# A nanobody against the long helix of SpoVG

A glutamate partway along a helix sat at the centre of this site on the putative septation protein SpoVG. Leucines and another glutamate lay close by, and loops bordered the helix.

Target sequence: MEITKIEIRPMQNEGNLKAFCSVIFDNVFIVHSVKVIEGRNGLFVAMPSRKENNGEFRDIAHPIDNSFRLSLEEQVLHRYQEEIGHSHNGLSAHIITEDVKI

Starting nanobody: QVQLQESGGGLVQAGGSLRLSCAASGNISDFLSLGWYRQAPGKEREFVAGIRGDVTAYADSVKGRFTISRDNAKNTVYLQMNSLKPEDTAVYYCAARPRRGSGYYWGQGTQVTVSS

A model of the two together, with the target as the first chain:
Amino acid sequence: MEITKIEIRPMQNEGNLKAFCSVIFDNVFIVHSVKVIEGRNGLFVAMPSRKENNGEFRDIAHPIDNSFRLSLEEQVLHRYQEEIGHSHNGLSAHIITEDVKI
Amino acid sequence: QVQLQESGGGLVQAGGSLRLSCAASGNISDFLSLGWYRQAPGKEREFVAGIRGDVTAYADSVKGRFTISRDNAKNTVYLQMNSLKPEDTAVYYCAARPRRGSGYYWGQGTQVTVSS
């Protein structure tokens, strides 16, 4: 199973929710409401969820394989960094490389 | 500040093997995950392989041919690339995601060229 497209919609506020994402698998299946969230230890990816009657949240779509979970999180966060870092972090990574050369 | 330095790239014939290394200036155990990305001319940078703890992940195009590993004592992450194909030709980048913060650290890249 390949992740074939990731759409990032950054939030313009200062809250912990940093982006809504849509993920397309094998060009045939889309999952909406994937989220980039700033936690205590950095950014993480939250799958779409619903609040159940007991007040707990349960994911309605999620990876069941640990390797795929790692791949999904890495690719979503990479795309998020490109989207926001297009103005900052992408330049910082490029500048760091050029600073090493210079 | 953490720096990543890739090595081991070069020219190889199709069906051949290469081993890429990524040396880190900081302790790699301080990273949540480490990985390899690649970028062919005119294409977007794409995920190749990642490692977090004991969990590894691969893009479907390299699964079964490439193996990511790490050696914490040498502060190095590796990409063993077997059964290389011309479509594997790209600049390969090492990436590290810290346990804290929101950024990625990137190496400068190493060229891999697979001739037919």

All structures were generated by a model and all binding effects were predicted from them, so nothing here was measured. Numbering runs sequentially along each chain and follows no antibody scheme.

The central glutamate was the target's E74. In the starting design, it accepted hydrogen bonds from the binder's S33 and Y104 and, together with the target's E73, formed salt bridges with the binder's R52 and R97. Of the nanobody's binding loops, CDR1 supplied S33, CDR2 covered the helix around N66 to S71, and CDR3 reached the target's L43, L77 and Q81.

## CDR3 and the rim of E74

The first variant, with G to D at position 50 and R to I at position 99, showed reduced predicted binding. The binder's G50 had only grazed the target's L70, and its R99 had brushed the target's N41 and G42. The model could not place the variant reliably, so its contacts were unknown. An aspartate near the acidic helix may have been repelled, but neither swap was tested alone.

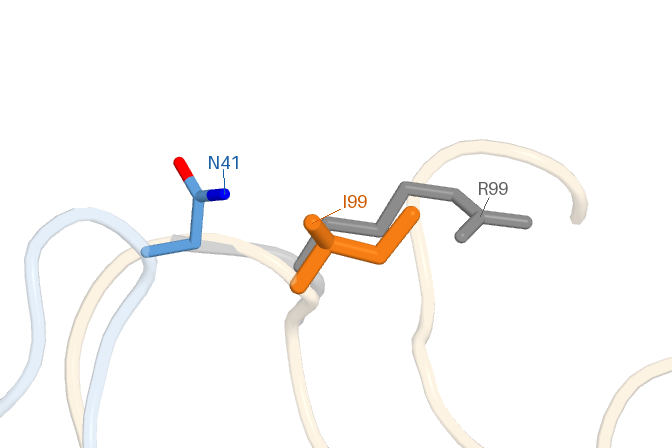
R to I at position 99, laid onto the earlier pose near the target's N41, with the old side chain gray, the new one orange and the target blue. These views use one predicted model apiece and draw its polar contacts as dashes; the description keeps to bonds found in a majority of the models.

For G to P at position 103, the model expected binding to fall. This CDR3 glycine had made only glancing contact with the target's Q81, and no dependable pose emerged for the proline. Glycine allows backbone shapes that proline forbids, so the swap may have distorted the loop.

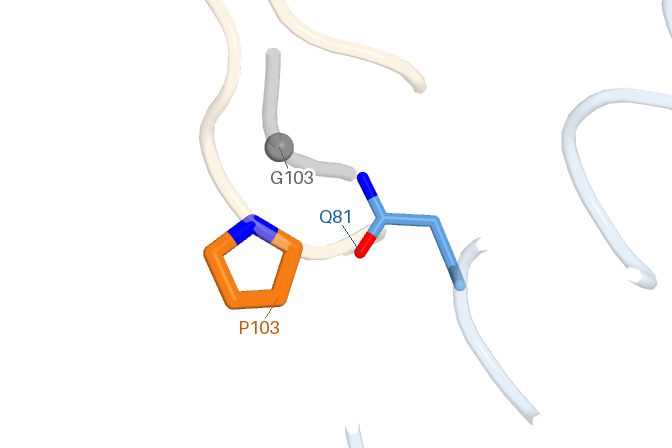
G to P at position 103, beside the target's Q81.

Swapping S to R at position 33 and R to P at position 52 gave a binder predicted to be looser than the starting design, which remained the best so far. The swaps removed the hydroxyl that bonded to the target's E74 and the arginine that lay against L70 and paired with E73 and E74. Either loss could have mattered, and the new pose was too uncertain to interpret.

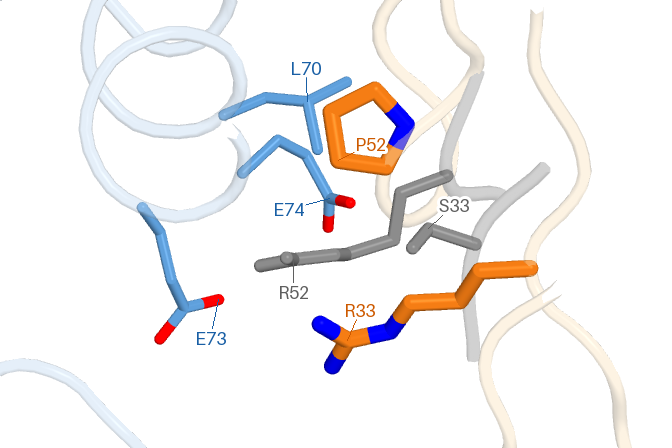
S to R at position 33 and R to P at position 52, laid onto the earlier pose by the target's L70, E73 and E74.

The variant with G to S at position 50 and Y to W at position 104 showed improved predicted binding, and both swaps were kept. Where glycine had offered almost nothing, S50 rested against the target's L70 and E74 and donated a hydrogen bond to E74. The binder's Y104 had bonded to E74 and lain against L77 and Q81, whereas W104 gave up those bonds and leaned on E74 and H78. The serine may have replaced the hydroxyl that E74 lost, though the credit could not be divided.

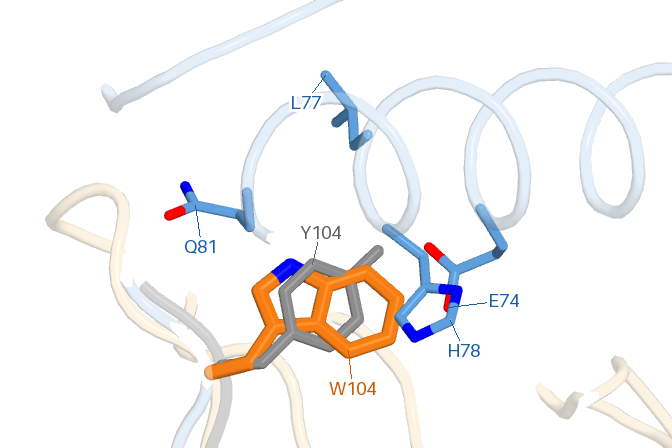
Y to W at position 104, among the target's E74, L77, H78 and Q81.

For G to Y at position 101, the model expected binding to fall sharply from this new best. The glycine had skimmed the target's loop at N41, G42 and L43, and the variant had no trustworthy pose. CDR3 may have needed glycine's flexibility or small size here.

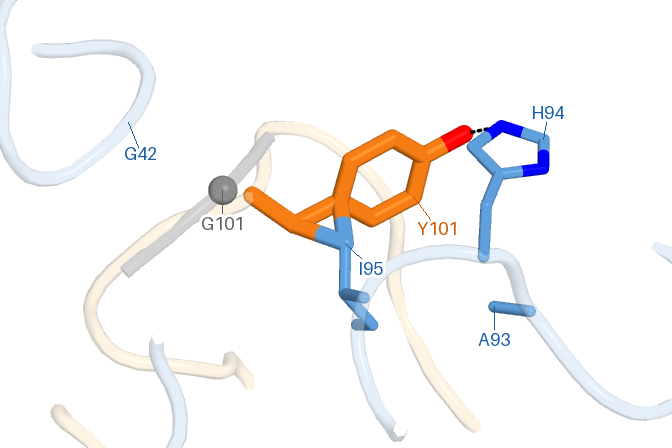
G to Y at position 101, with the target's G42, A93, H94 and I95.

Swapping S to N at position 33 left a binder predicted to be far looser than the best design so far. The serine had bonded to the target's E74, but the asparagine could not be placed with confidence. Since asparagine can also donate hydrogen bonds, the result suggested that size and geometry mattered as well as polarity.

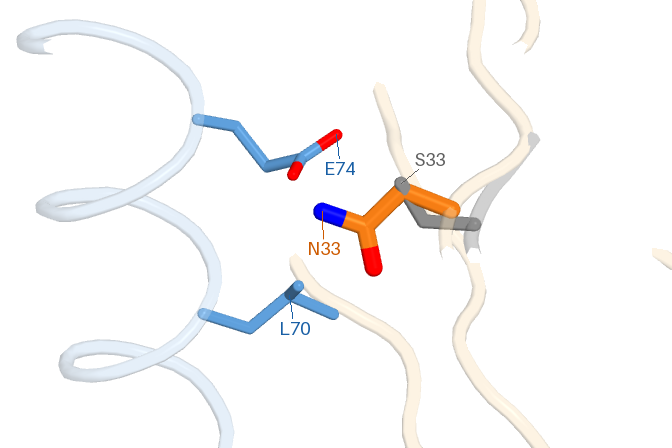
S to N at position 33, laid onto the earlier pose by the target's L70 and E74.

## CDR2 and the ends of the helix

The variant with V to I at position 55 and G to Y at position 101 showed greatly reduced predicted binding. The binder's V55 had nestled against the target's N66, S67 and L70, while G101 skirted the N41 to L43 loop. The new contacts were unresolved. Because the tyrosine had already been very costly alone, this variant said little about isoleucine.

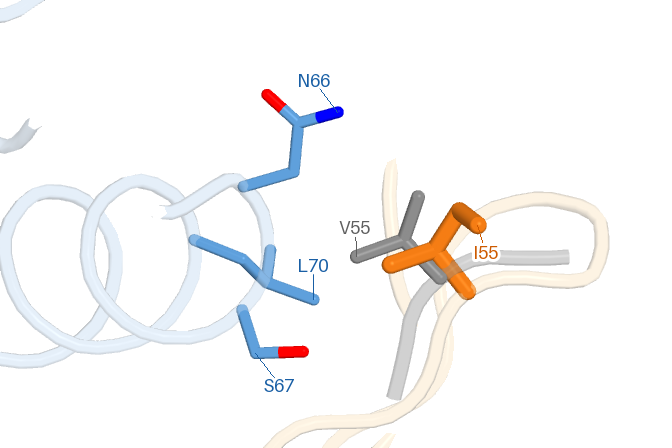
V to I at position 55, laid onto the earlier pose by the target's N66, S67 and L70.

For A to K at position 59 with S to T at position 102, the model expected binding to rise, and both swaps were carried forward. A59 had lacked a steady partner, whereas the long, positive K59 formed a salt bridge with the target's E2. T102 kept the serine's contact with the target's L43 and its backbone hydrogen bond to Q81. The pose also shifted, bringing the binder's W104 against L77. The salt bridge was a plausible source of the gain, but it was not isolated.

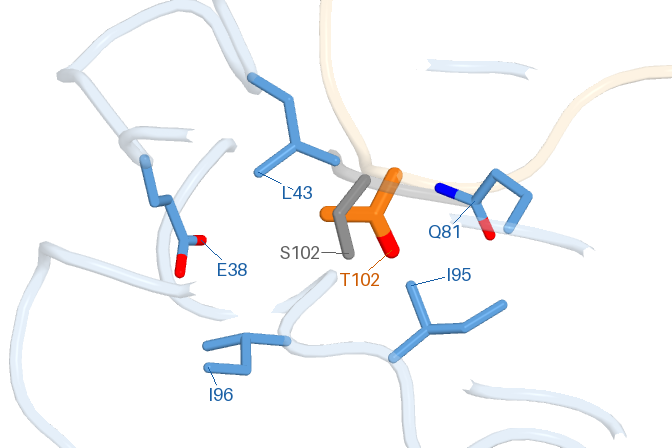
S to T at position 102, with target residues including L43 and Q81.

Swapping R to Y at position 52 and V to Q at position 55 gave a binder computed to be much looser than the best design so far. R52 had paired with the target's E73 and E74 and touched L70, while V55 had lain against N66 and L70. No reliable pose emerged. Losing a positive charge beside the glutamates, or putting a polar amide beside the leucine, could each have hurt.

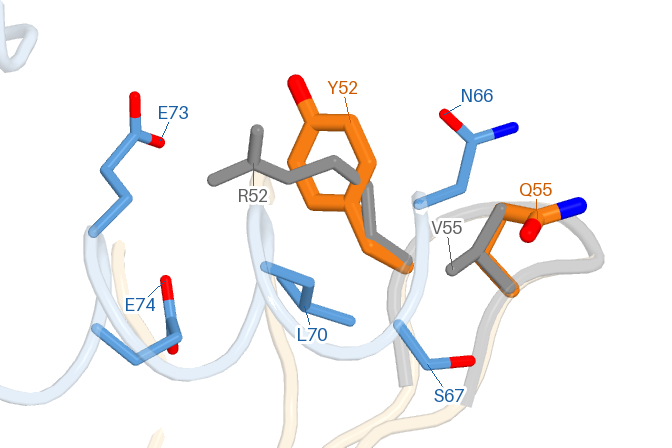
R to Y at position 52 and V to Q at position 55, laid onto the earlier pose by the target's N66, S67, L70, E73 and E74.

The variant with V to L at position 55 and G to A at position 103 showed improved predicted binding and became the best design so far. L55 added the target's S67 to the valine's contacts with N66 and L70. A103 met the target's H88, where glycine had merely brushed Q81. As the pose shifted, the binder's Y105 also settled against H88, and its W104 and W106 formed backbone hydrogen bonds with that residue, although S50 lost touch with L70. Better contact at either end of the helix could have explained the gain.

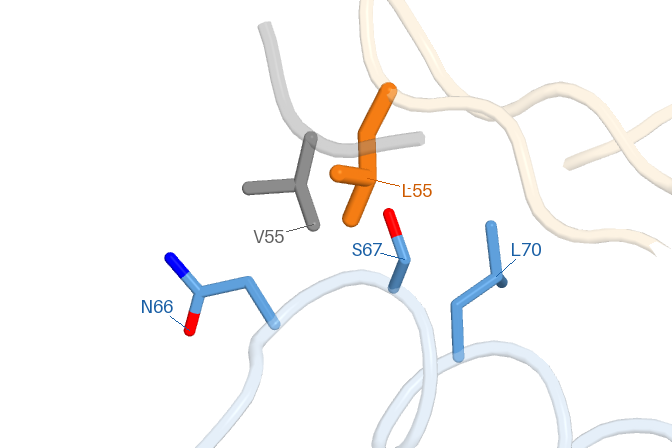
V to L at position 55, against the target's N66, S67 and L70.

## CDR1 and the tip of CDR3

For L to K at position 32, the model expected binding to rise, and the swap was kept. Neither side chain had a steady contact with the target, so direct contacts did not explain the result. The pose shifted: the binder's R97 gained contact with the target's L77, R100 bonded to the backbone of R40, and T102 reached I84. Meanwhile T102 lost its bond to Q81, W104 its contact with E74, and W106 its bond to H88. The effect was presumably indirect.

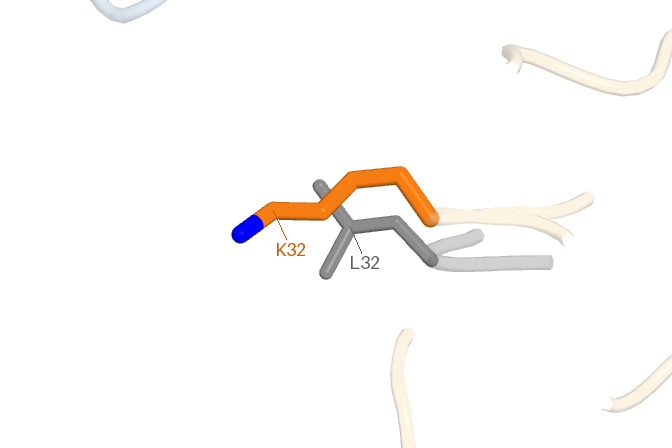
L to K at position 32, with no target residue close enough to be drawn.

Swapping R to Y at position 99 and T to S at position 102 gave a binder predicted to be on par with the best design so far, and neither swap was kept. Y99 made a backbone hydrogen bond with the target's G42, which the arginine had only skimmed. S102 preserved a hydrogen bond that the threonine by then made to the target's H86, but exchanged contact with L43 and I84 for Y80. The gains and losses may have cancelled.

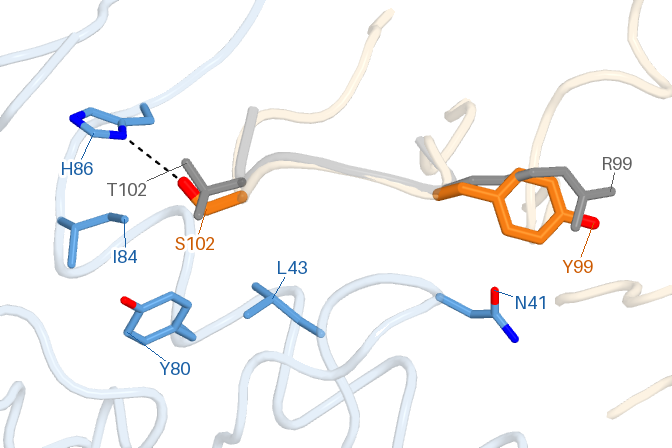
R to Y at position 99 and T to S at position 102, with the target's N41, L43, Y80, I84 and H86.

The variant with S to L at position 33 showed greatly reduced predicted binding. Leucine pressed against the target's L70 and E74 but could not supply the serine's hydrogen bond. The pose moved, and the binder's S50, R97 and T102 lost their packing against E74, L77 and I84, respectively. Every replacement tried here was larger than serine, which suggested a tight space suited to a small donor.

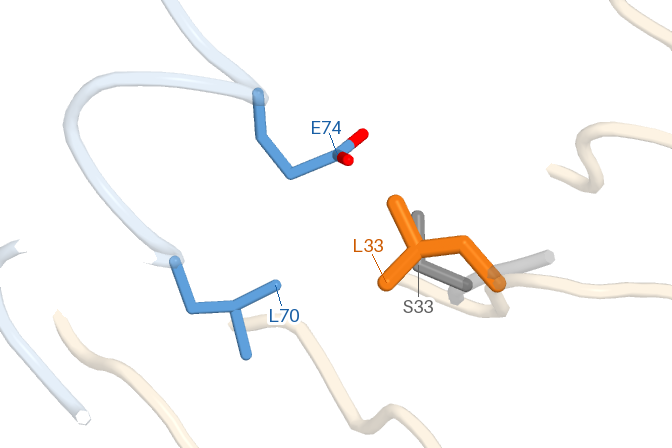
S to L at position 33, beside the target's L70 and E74.

For K to A at position 59 with G to Y at position 101, the model expected binding to fall steeply. Alanine gave up the salt bridge to the target's E2, and the tyrosine found no steady partner where glycine had grazed L43. In the shifted pose, the binder's D60 bonded to the backbone of E2 but approached the like-charged D26, while R97 and T102 slipped off L77 and I84. Given the tyrosine's earlier cost, the price of losing the lysine remained unclear.

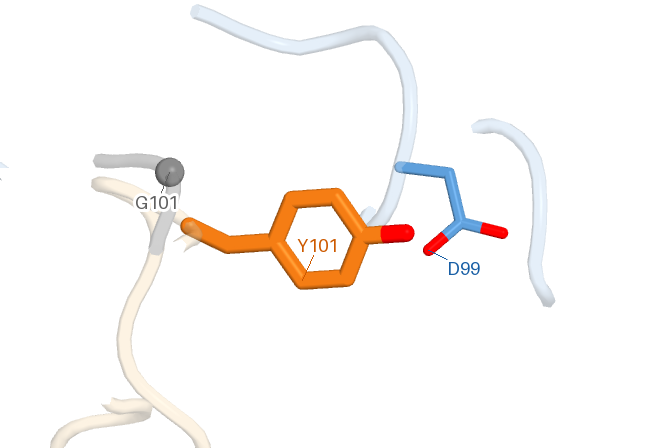
G to Y at position 101, with the target's D99.

## The helix face around L70

Swapping S to Y at position 50 and T to V at position 102 left a binder predicted to be far looser than the best design so far. Y50 spread over the target's L70, S71 and E74 but lost the serine's hydrogen bond to E74. V102 still touched the target's L43 and I84 but had no hydroxyl for H86. The pose shifted, and the binder's R97 gained packing against E74. The added contact apparently did not make up for the lost bonds, though either swap could have been responsible.

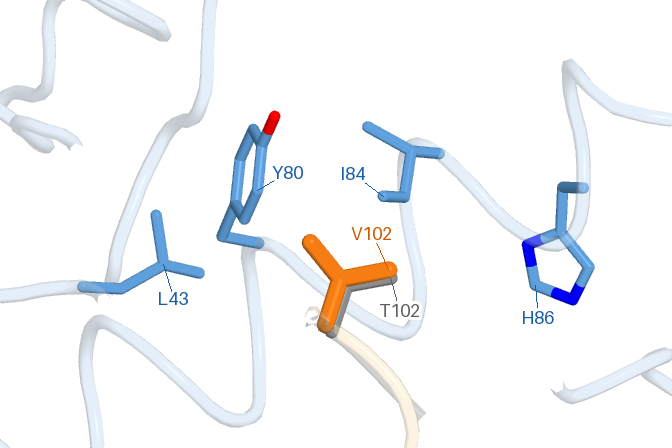
T to V at position 102, among the target's L43, Y80, I84 and H86.

The variant with L to F at position 55 showed greatly reduced predicted binding. Leucine had fitted against the target's N66, S67 and L70, whereas phenylalanine scarcely reached L70. A new backbone hydrogen bond between the binder's S61 and the target's E2 did not compensate. The rigid ring probably fitted this patch less well than a branched aliphatic side chain.

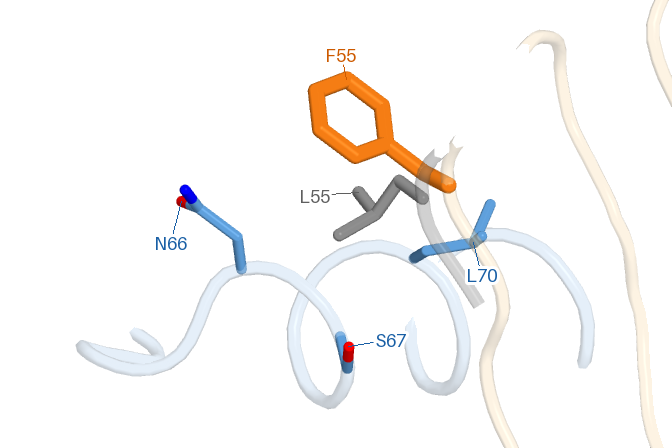
L to F at position 55, by the target's N66, S67 and L70.

## The whole interface

The best design overall was the one completed by L to K at position 32. It also carried S50, L55, K59, T102, A103 and W104, and its predicted binding was far better than that of the starting design.

Final nanobody: QVQLQESGGGLVQAGGSLRLSCAASGNISDFKSLGWYRQAPGKEREFVASIRGDLTAYKDSVKGRFTISRDNAKNTVYLQMNSLKPEDTAVYYCAARPRRGTAWYWGQGTQVTVSS

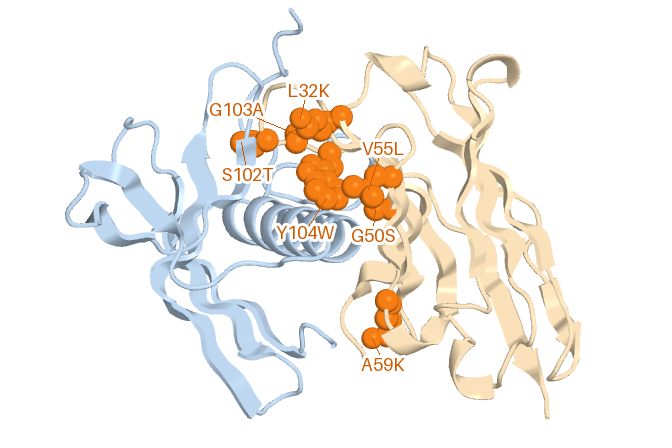
The final complex, with the target pale blue, the binder pale orange and the side chains that differ from the start as orange spheres.

The predictions favored a binder that met the target's E73 and E74 with small hydroxyl donors at positions 33 and 50 and arginines at 52 and 97. Around that polar core, they favored leucine at 55 against the target's L70, tryptophan at 104 over L77, H78 and Q81, and lysine at 59 near E2, with the untested framework aromatics Y37, F47 and W106 lying along the helix. CDR3 fared best with glycine at 101, a small hydroxyl side chain at 102 and alanine at 103. Lysine at 32, which made no steady contact, was the only gain shown by a single swap, so the other gains belonged to pairs. The predictions argued most directly against larger side chains at 33, phenylalanine at 55, tyrosine at 101 and proline at 103, and more tentatively against replacing R52 or putting an acidic or bulky residue at 50.